# Recognizing the β-sheet face of TATA-box-binding protein

A surface that mixes hydrocarbon, neutral polar groups and charge poses a problem of compensation: a binder must displace water from the oily patches while supplying partners for the polar groups it buries. The target here, the eukaryotic TATA-box-binding protein, presents such a surface on its β-strands and adjoining loops. The binder is a mostly helical, 88-residue miniprotein.

Target sequence: MMTPSQAQPSSVPQSQIMTMSPSTPGPPMTPVDMGGSVPQLQNIVSTVNLGCKLDLKKIALHARNAEYNPKRFAAVIMRIREPRTTALIFSSGKMVCTGAKSEEDSRLAARKYARIIQKLGFPAKFLDFKIQNMVGSCDVKFPIRLEGLVLTHGQFSSYEPELFPGLIYRMVKPRIVLLIFVSGKVVLTGNIY

Starting binder: VKVKRKLLRQKKEELKELVKRLNDDDVSEKQRDKLEIAIAVADDLFEFLLDAFGDDDDDDDDEEVEVDEIELAGKIASYEQMIDRLEQ

Folding the sequences together gives this model.
């Protein structure tokens, strides 16, 4: 979804949400019109390959901010405060970083984890860093009737308010998941750039 | 926003299932990569809920706690997206 002003120096308009004919704006692709605003980033998931096999027991013994429970799953959980993130580090050398609010911070955090692994004596590299998912939020600034959305868009909607008060809307084109709240808050995830 | 302990129990079981899938010897390298990402995101959601309830061994599914709406929604949305990618 793009507005006439989405060309914030040209990076937004051509590929991000969708491009409609310039002569007539089409109907909104989402079940709620968000006015073309750019979502505020809330969470970024990234991966990097450290390029070497890792001894997870050794990491857990010598790293102060590491947790390892092999009966639960075969990864070390590590956290740093700046950027505030969490990493899962697998014995294959693959690492998943979550919690950053910008691509720059996700890359910086992943580099800090890699340096921690290097200081423990592993020949860690920094290969194939990739952003895997972005979560953004926006506020339409008016209440949303979730029951009405379920009735009109039922095939795409999951709404179980006793379990969770938001409506989960699964868009197919583009492939985006939205969480929509009565308050007018909307959270979206997928390739939102 | 208020959430029920049932959600914590459900996400715990879903995380366990993802881990079982990762440990399967027949998993392709591409599918293994997707599972690793999904497990990281699932664990983040589970631990957020666990911190809110204080434990995961109580069977009172109707117990409610208050959590930050945007933070929870972001974790659920990310989890749902990772699950969707696994099934492609």
């Amino acid at each position: 979804m793009m507005t006439p002003s989405q060309a914030q120096p040209s990076s937004v308009p051509q590929s991000q949400i969708m491009t409609m004919s310039p002569s007539t704006p089409g109907p909104p692709m989402t079940p709620v019109d968000m006015g073309g605003s750019v979502p505020q980033l809330q969470n970024i998931v990234s991966t990097v390959n450290l390029g070497c096999k890792l001894d997870l027991k050794k990491i857990a013994l010598h790293a102060r901010n590491a947790e390892y429970n092999p009966k639960r799953f075969a990864a070390v959980i590590m956290r740093i405060r700046e950027p505030r993130t969490t990493a899962l580090i697998f014995s294959s050398g693959k690492m998943v970083c979550t919690g950053a609010k910008s691509e720059e911070d996700s890359r910086l955090a992943a580099r800090k984890y890699a340096r921690i692994i290097q200081k423990l004596g592993f020949p860690a590299k920094f290969l194939d860093f990739k952003i895997q998912n972005m979560v953004g939020s926006c506020d339409v600034k008016f209440p949303i009737r979730l029951e009405g959305l379920v009735l009109t868009h039922g095939q795409f909607s999951s709404y179980e308010p006793e379990l969770f008060p938001g409506l989960i809307y699964r868009m197919v084109k583009p492939r985006i998941v939205l969480l929509i709240f009565v308050s007018g808050k909307v959270v979206l995830t997928g390739n939102i750039y | 926003v208020k959430v029920k302990r049932k959600l914590l129990r459900q996400k715990k079981e879903e995380l366990k299932e993802l881990v079982k899938r990762l440990n399967d010897d027949d998993v392709s390298e591409k599918q293994r990569d997707k599972l690793e990402i999904a497990i990281a995101v699932a664990d983040d959601l589970f631990e957020f809920l666990l911190d809110a309830f204080g434990d995961d061994d109580d069977d009172d599914d109707d117990e409610e706690v208050e959590v930050d709406e945007i933070e929870l929604a972001g974790k659920i949305a990310s989890y749902e997206q990772m699950i969707d990618r696994l099934e492609q």

All structures and binding effects here are predictions, and experiments might show otherwise. Each variant is made from, and compared with, the best design so far, called the reference.

## p.Ala40Trp

In the p.Ala40Trp variant, predicted recognition of the target is poorer. Ala40, in binder helix 2, rests against target Leu88 and Val96. The tryptophan cannot be placed reliably, so crowding against the sheet is only a plausible explanation. Alanine stays.

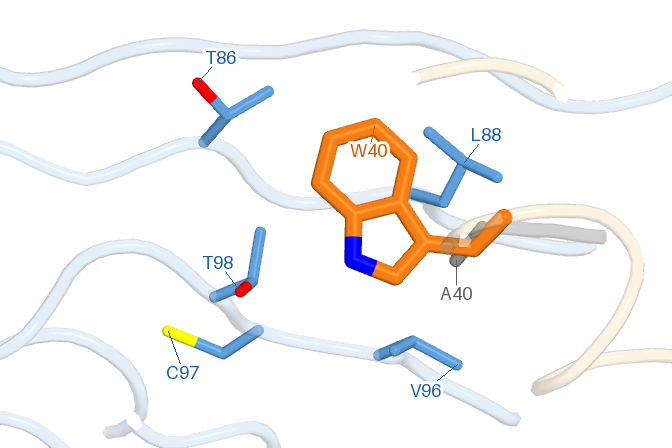
The p.Ala40Trp replacement near target Leu88 and Val96, with the old side chain gray, the new one orange and target residues blue. Each close-up shows one of several predicted models, with close polar atoms joined by dashes; the text follows the consensus of the predictions, so the two can differ.

## p.Glu36Met and p.Gln81Arg

Together, p.Glu36Met and p.Gln81Arg are neutral with respect to predicted affinity. In helix 2, Met36 keeps the contact with target Phe90 and adds Lys94. In helix 3, Arg81 trades a hydrogen bond to the target's Arg175 backbone for bonds to the Gln132 backbone and Asn133. Binder Arg85 loses its own bond to Asn133, so gains and losses may cancel. Neither replacement is kept.

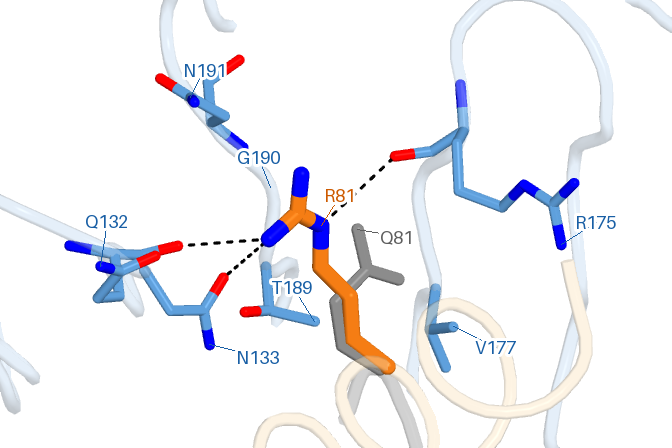
The p.Gln81Arg replacement with target Gln132, Asn133 and Arg175.

## p.Gly74Val and p.Gln81Met

Tighter binding is computed for p.Gly74Val with p.Gln81Met, both in helix 3. Gly74 only grazes the sheet, whereas valine meets target Gln42, Asn43 and Val135. Met81 gives up glutamine's hydrogen bond but lies against target Arg175, Ile176, Val177, Thr189 and Gly190. Added nonpolar burial at either position could explain the gain. Both enter the reference.

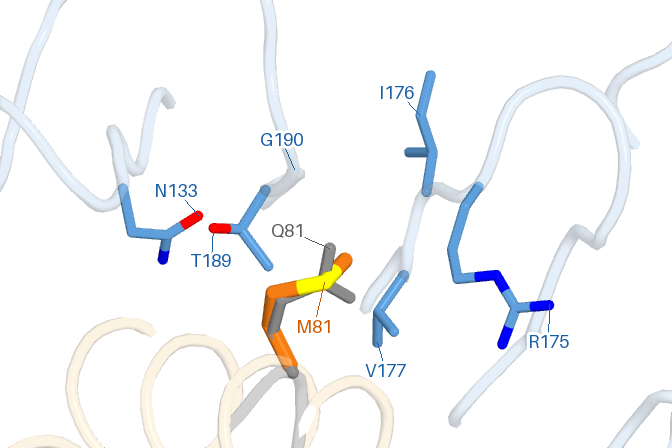
The p.Gln81Met replacement with target Arg175, Ile176, Val177 and Thr189.

## p.Glu36Val, p.Ile70Tyr, p.Leu72Tyr and p.Asp84Trp

This combination is a predicted regression from the reference. Binder Val36 and Tyr72 retain their respective target partners, Phe90 and Phe164, while Tyr70 moves from target Lys185 to Gln42 and Ser137. Trp84 exchanges a salt bridge with target Arg175 for broader contact spanning Arg170, Val172, Arg175 and Val177. Binder Glu69 also loses its hydrogen bond to target Ser183. No single replacement can be blamed, and all are discarded.

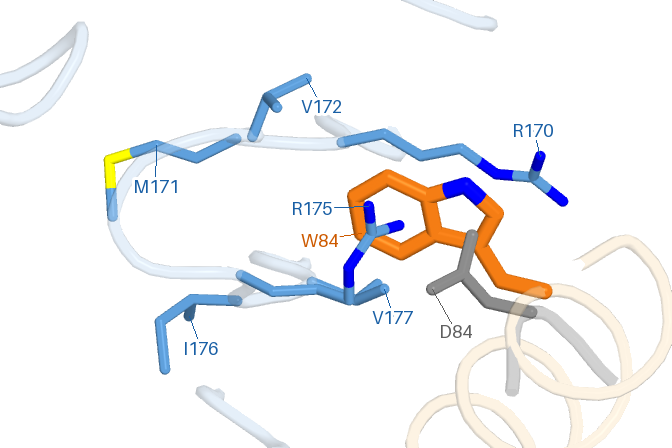
The p.Asp84Trp replacement with target Arg170, Val172, Arg175 and Val177.

## p.Ile70Val

In the p.Ile70Val variant, modelled recognition is intact. Either side chain reaches target Lys185 from helix 3, suggesting that isoleucine's extra carbon contributes little. The reference keeps Ile70.

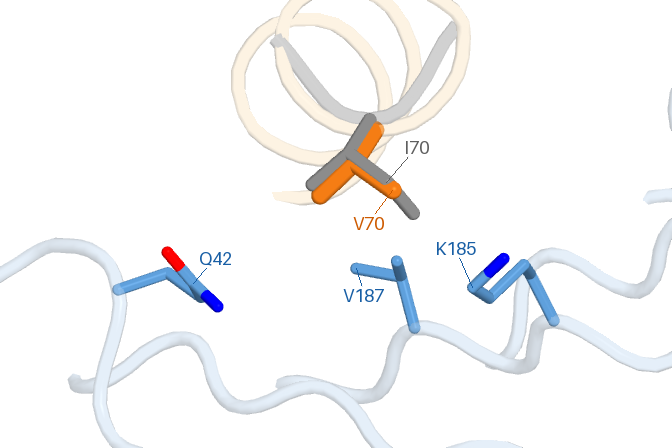
The p.Ile70Val replacement with target Gln42, Lys185 and Val187.

## p.Asp84Ala

The p.Asp84Ala replacement enhances predicted affinity. Near the end of helix 3, alanine still touches target Arg175 but forfeits aspartate's salt bridge. That ion pair may not repay the cost of desolvating it, and alanine also favors a helix more than aspartate does. Ala84 is carried forward.

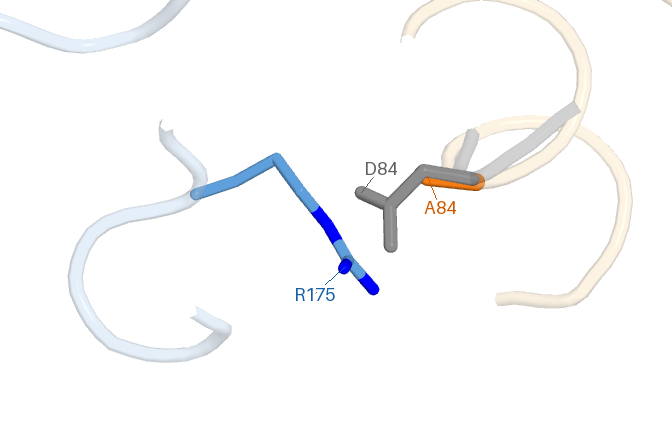
The p.Asp84Ala replacement beside target Arg175.

## p.Asp43Asn

Essentially unaltered binding is computed for p.Asp43Asn. This helix 2 residue stays against target Phe73, but both it and binder Glu47 lose their salt bridges to target Arg72. Those pairings appear to bring little net benefit here. The reference is unchanged.

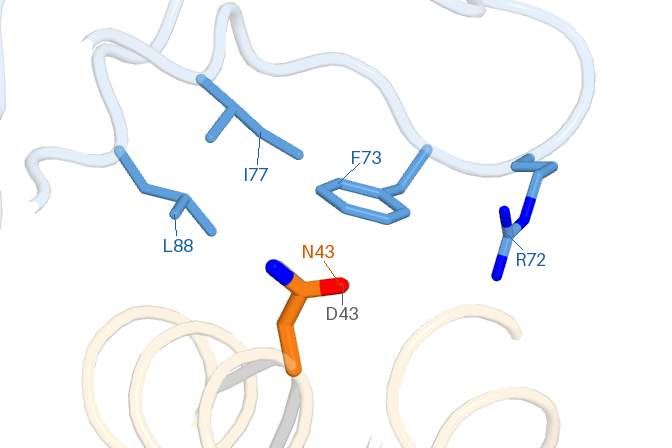
The p.Asp43Asn replacement with target Arg72 and Phe73.

## p.Ile70Glu and p.Ser78Asp

The pair p.Ile70Glu and p.Ser78Asp is a predicted improvement on the reference. Glu70 exchanges isoleucine's contact with target Lys185 for hydrogen bonds to Gln42 and Ser137. Further along helix 3, Asp78 preserves serine's bond to target Asn43, adds one to Asn133 and touches Val135. Carboxylates plausibly suit these amide and hydroxyl donors, although their separate contributions are unresolved. Both are retained.

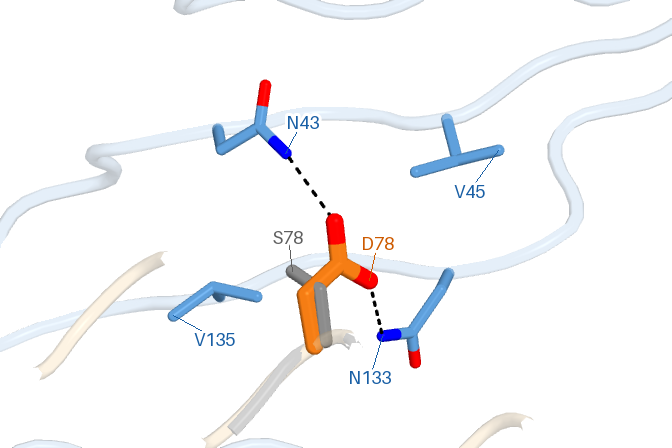
The p.Ser78Asp replacement with target Asn43, Asn133 and Val135.

## p.Leu22Val

In the p.Leu22Val variant, predicted recognition is about the same. Leu22, in helix 1, only brushes target Phe90, and valine makes no persistent contact, so there seems little to lose. Leucine remains.

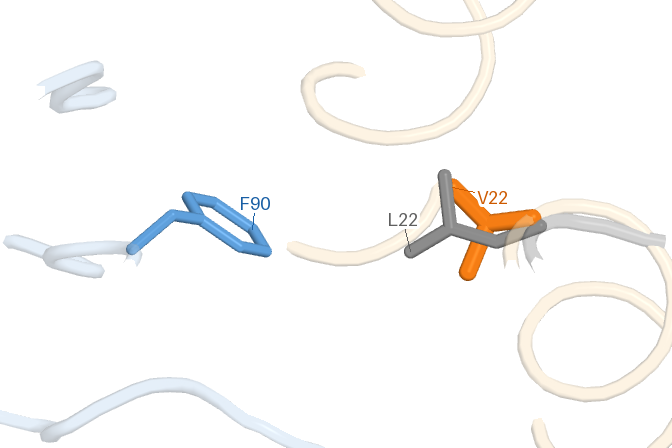
The p.Leu22Val replacement near target Phe90.

## p.Asp43Asn in the Glu70 and Asp78 background

On this reference, p.Asp43Asn enhances predicted affinity. Binder Asn43 again touches target Phe73, but now substitutes a hydrogen bond for the salt bridge to Arg72. Elsewhere, binder Asp44 bonds to target Thr98, binder Glu70 pairs with target Lys185, and binder Ala73 regains target Leu179. Since the same replacement is neutral in the earlier background, its value appears to depend on how the rest of the interface settles. It is adopted.

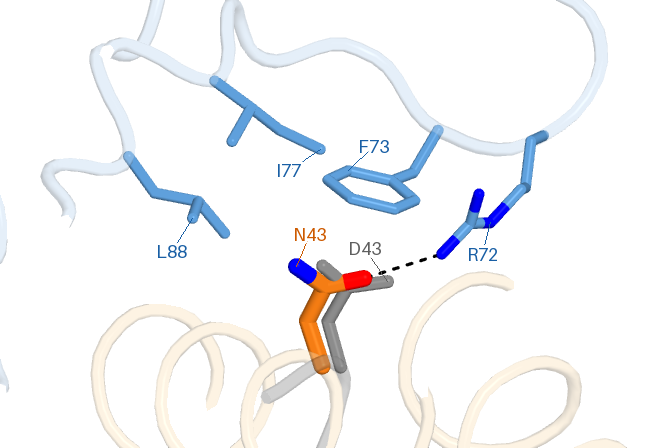
The p.Asp43Asn replacement with target Arg72, Phe73, Ile77 and Leu88.

## p.Lys4Pro

Tighter binding is computed for p.Lys4Pro. In the binder's amino-terminal strand, lysine lies against target Glu162, whereas proline meets Leu163. Its ring offers a nonpolar partner for leucine and may also restrain the chain end. The gain comes despite lost contacts from binder Glu69 and Ala73 to target Ser183 and Leu179, respectively. Pro4 joins the reference.

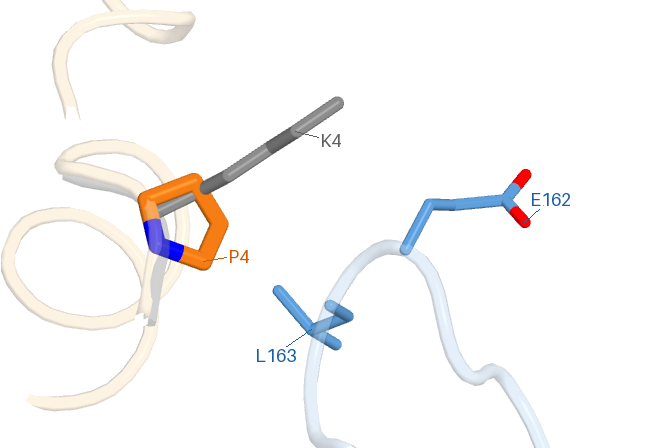
The p.Lys4Pro replacement with target Glu162 and Leu163.

## p.Met81Asn and p.Met82Thr

Combining p.Met81Asn with p.Met82Thr gives a predicted regression. Asn81 forms hydrogen bonds to target Asn133 and Arg175 but abandons Ile176 and Val177, and Thr82 loses methionine's contact with target Asn133. The new bonds apparently fail to compensate for the surface that the longer side chains cover. Both methionines stay.

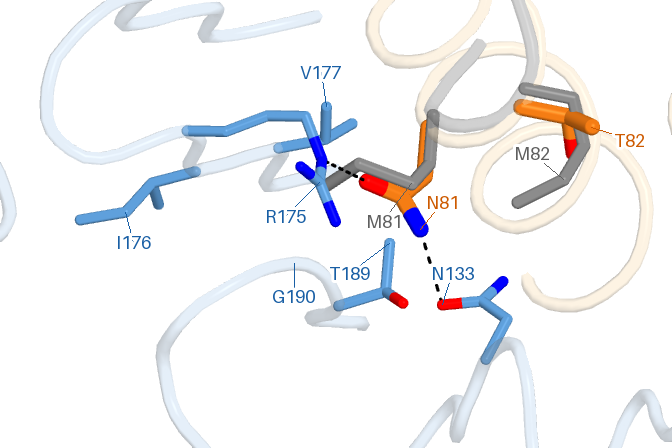
The p.Met81Asn and p.Met82Thr replacements with target Asn133, Arg175, Ile176 and Val177.

## p.Phe46Tyr and p.Ala84Glu

In the variant carrying p.Phe46Tyr and p.Ala84Glu, predicted recognition is poorer. Tyr46, in helix 2, leans on target Arg72 as phenylalanine does, while Glu84 gains salt bridges to target Arg170 and Arg175. These contacts do not explain the loss. It agrees with the earlier preference for alanine over an acid at position 84, but the tyrosine could also be responsible. Neither is kept.

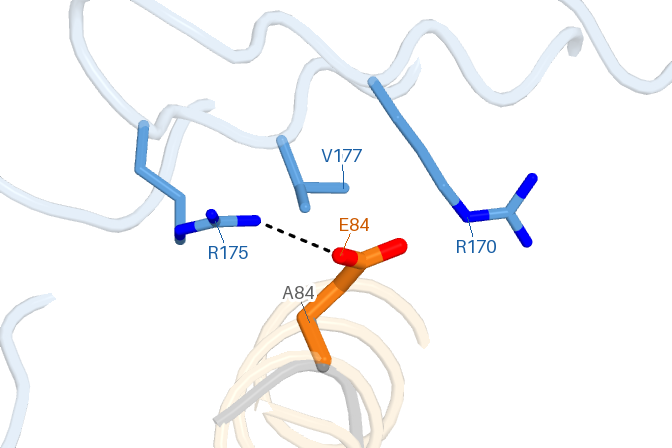
The p.Ala84Glu replacement with target Arg170 and Arg175.

## p.Lys6Ile

The p.Lys6Ile replacement is neutral with respect to predicted affinity. Lys6, in helix 1, lies against target Leu163, which isoleucine scarcely reaches. Greater hydrophobicity probably offers little without close contact. Lysine is retained.

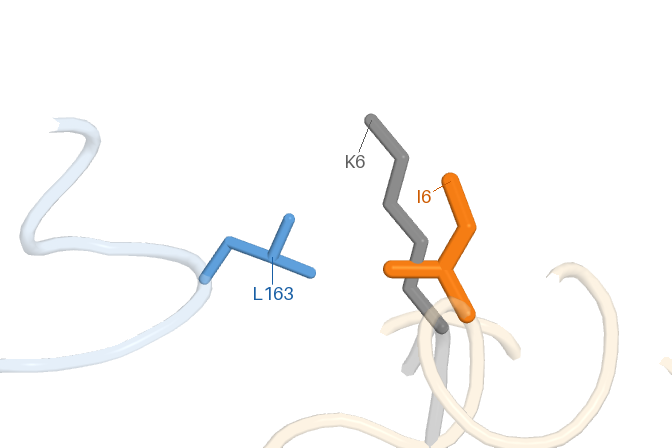
The p.Lys6Ile replacement near target Leu163.

## p.Val1Met, p.Asn23Asp, p.Glu36Arg and p.Ala73Gly

Tighter binding is computed for this combination. At the binder's amino terminus, Met1 keeps target Pro165 and extends to Phe181. Position 23, in helix 1, has no lasting target contact in either form. Arg36 retains target Phe90 and adds Lys94, despite the like charge. In helix 3, Gly73 only skims target Phe181 and Val187, on which alanine rests. Binder Leu22 also settles against target Phe90, and binder Glu69 recovers its bond to target Ser183. The longer reach of methionine and arginine may help, but no replacement is tested alone. All four are kept.

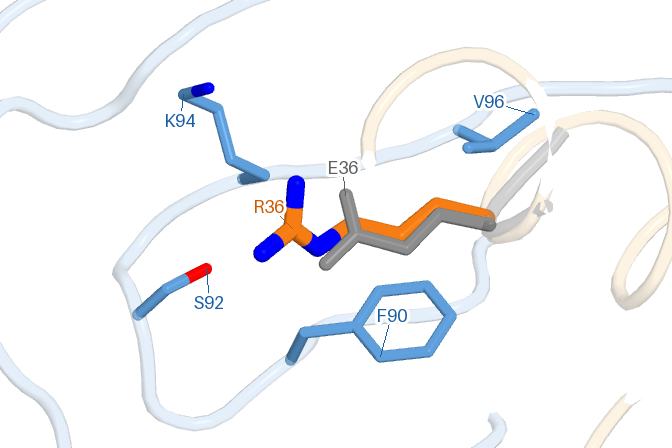
The p.Glu36Arg replacement with target Phe90 and Lys94.

## The resulting design and what the site favors

This last variant is the best overall. It is predicted to bind far better than the starting design, and its interface is modelled with confidence.

Final binder: MKVPRKLLRQKKEELKELVKRLDDDDVSEKQRDKLRIAIAVANDLFEFLLDAFGDDDDDDDDEEVEVDEEELGVKIADYEMMIARLEQ

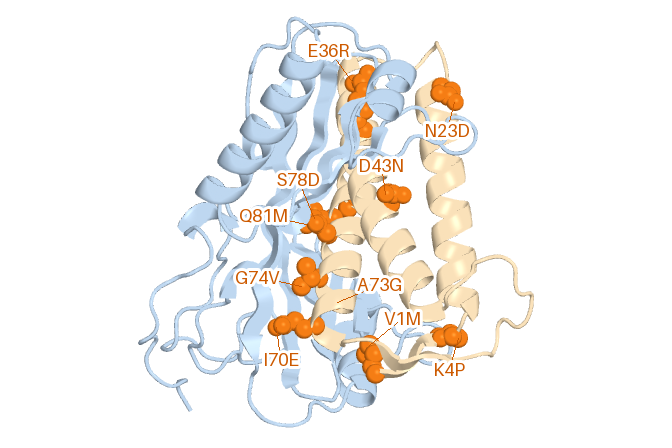
The final complex, with the target pale blue, the binder pale orange and side chains that differ from the start as orange spheres.

Binder helices 2 and 3 carry most of the modelled interface. On helix 3, the predictions favor nonpolar Val74 and Met81 together, over target Val135 and the Ile176–Val177 patch. They also favor the acceptors Glu70 and Asp78 as a pair, facing target Ser137, Lys185, Asn43 and Asn133. Binder Leu72 and Ile76 cover target Phe164, as they do at the start.

On helix 2, the predictions favor small Ala40 over tryptophan against target Leu88 and Val96. A neutral amide at binder position 43, beside target Phe73, helps only in the later background. Toward the binder's ends, proline at position 4 and alanine at position 84 each help as single replacements.

The predictions argue against great bulk at position 40, an acid at position 84, and short polar residues at positions 81 and 82 together. Above all, a salt bridge to one of this target's arginines is not in itself a reason to expect tighter binding.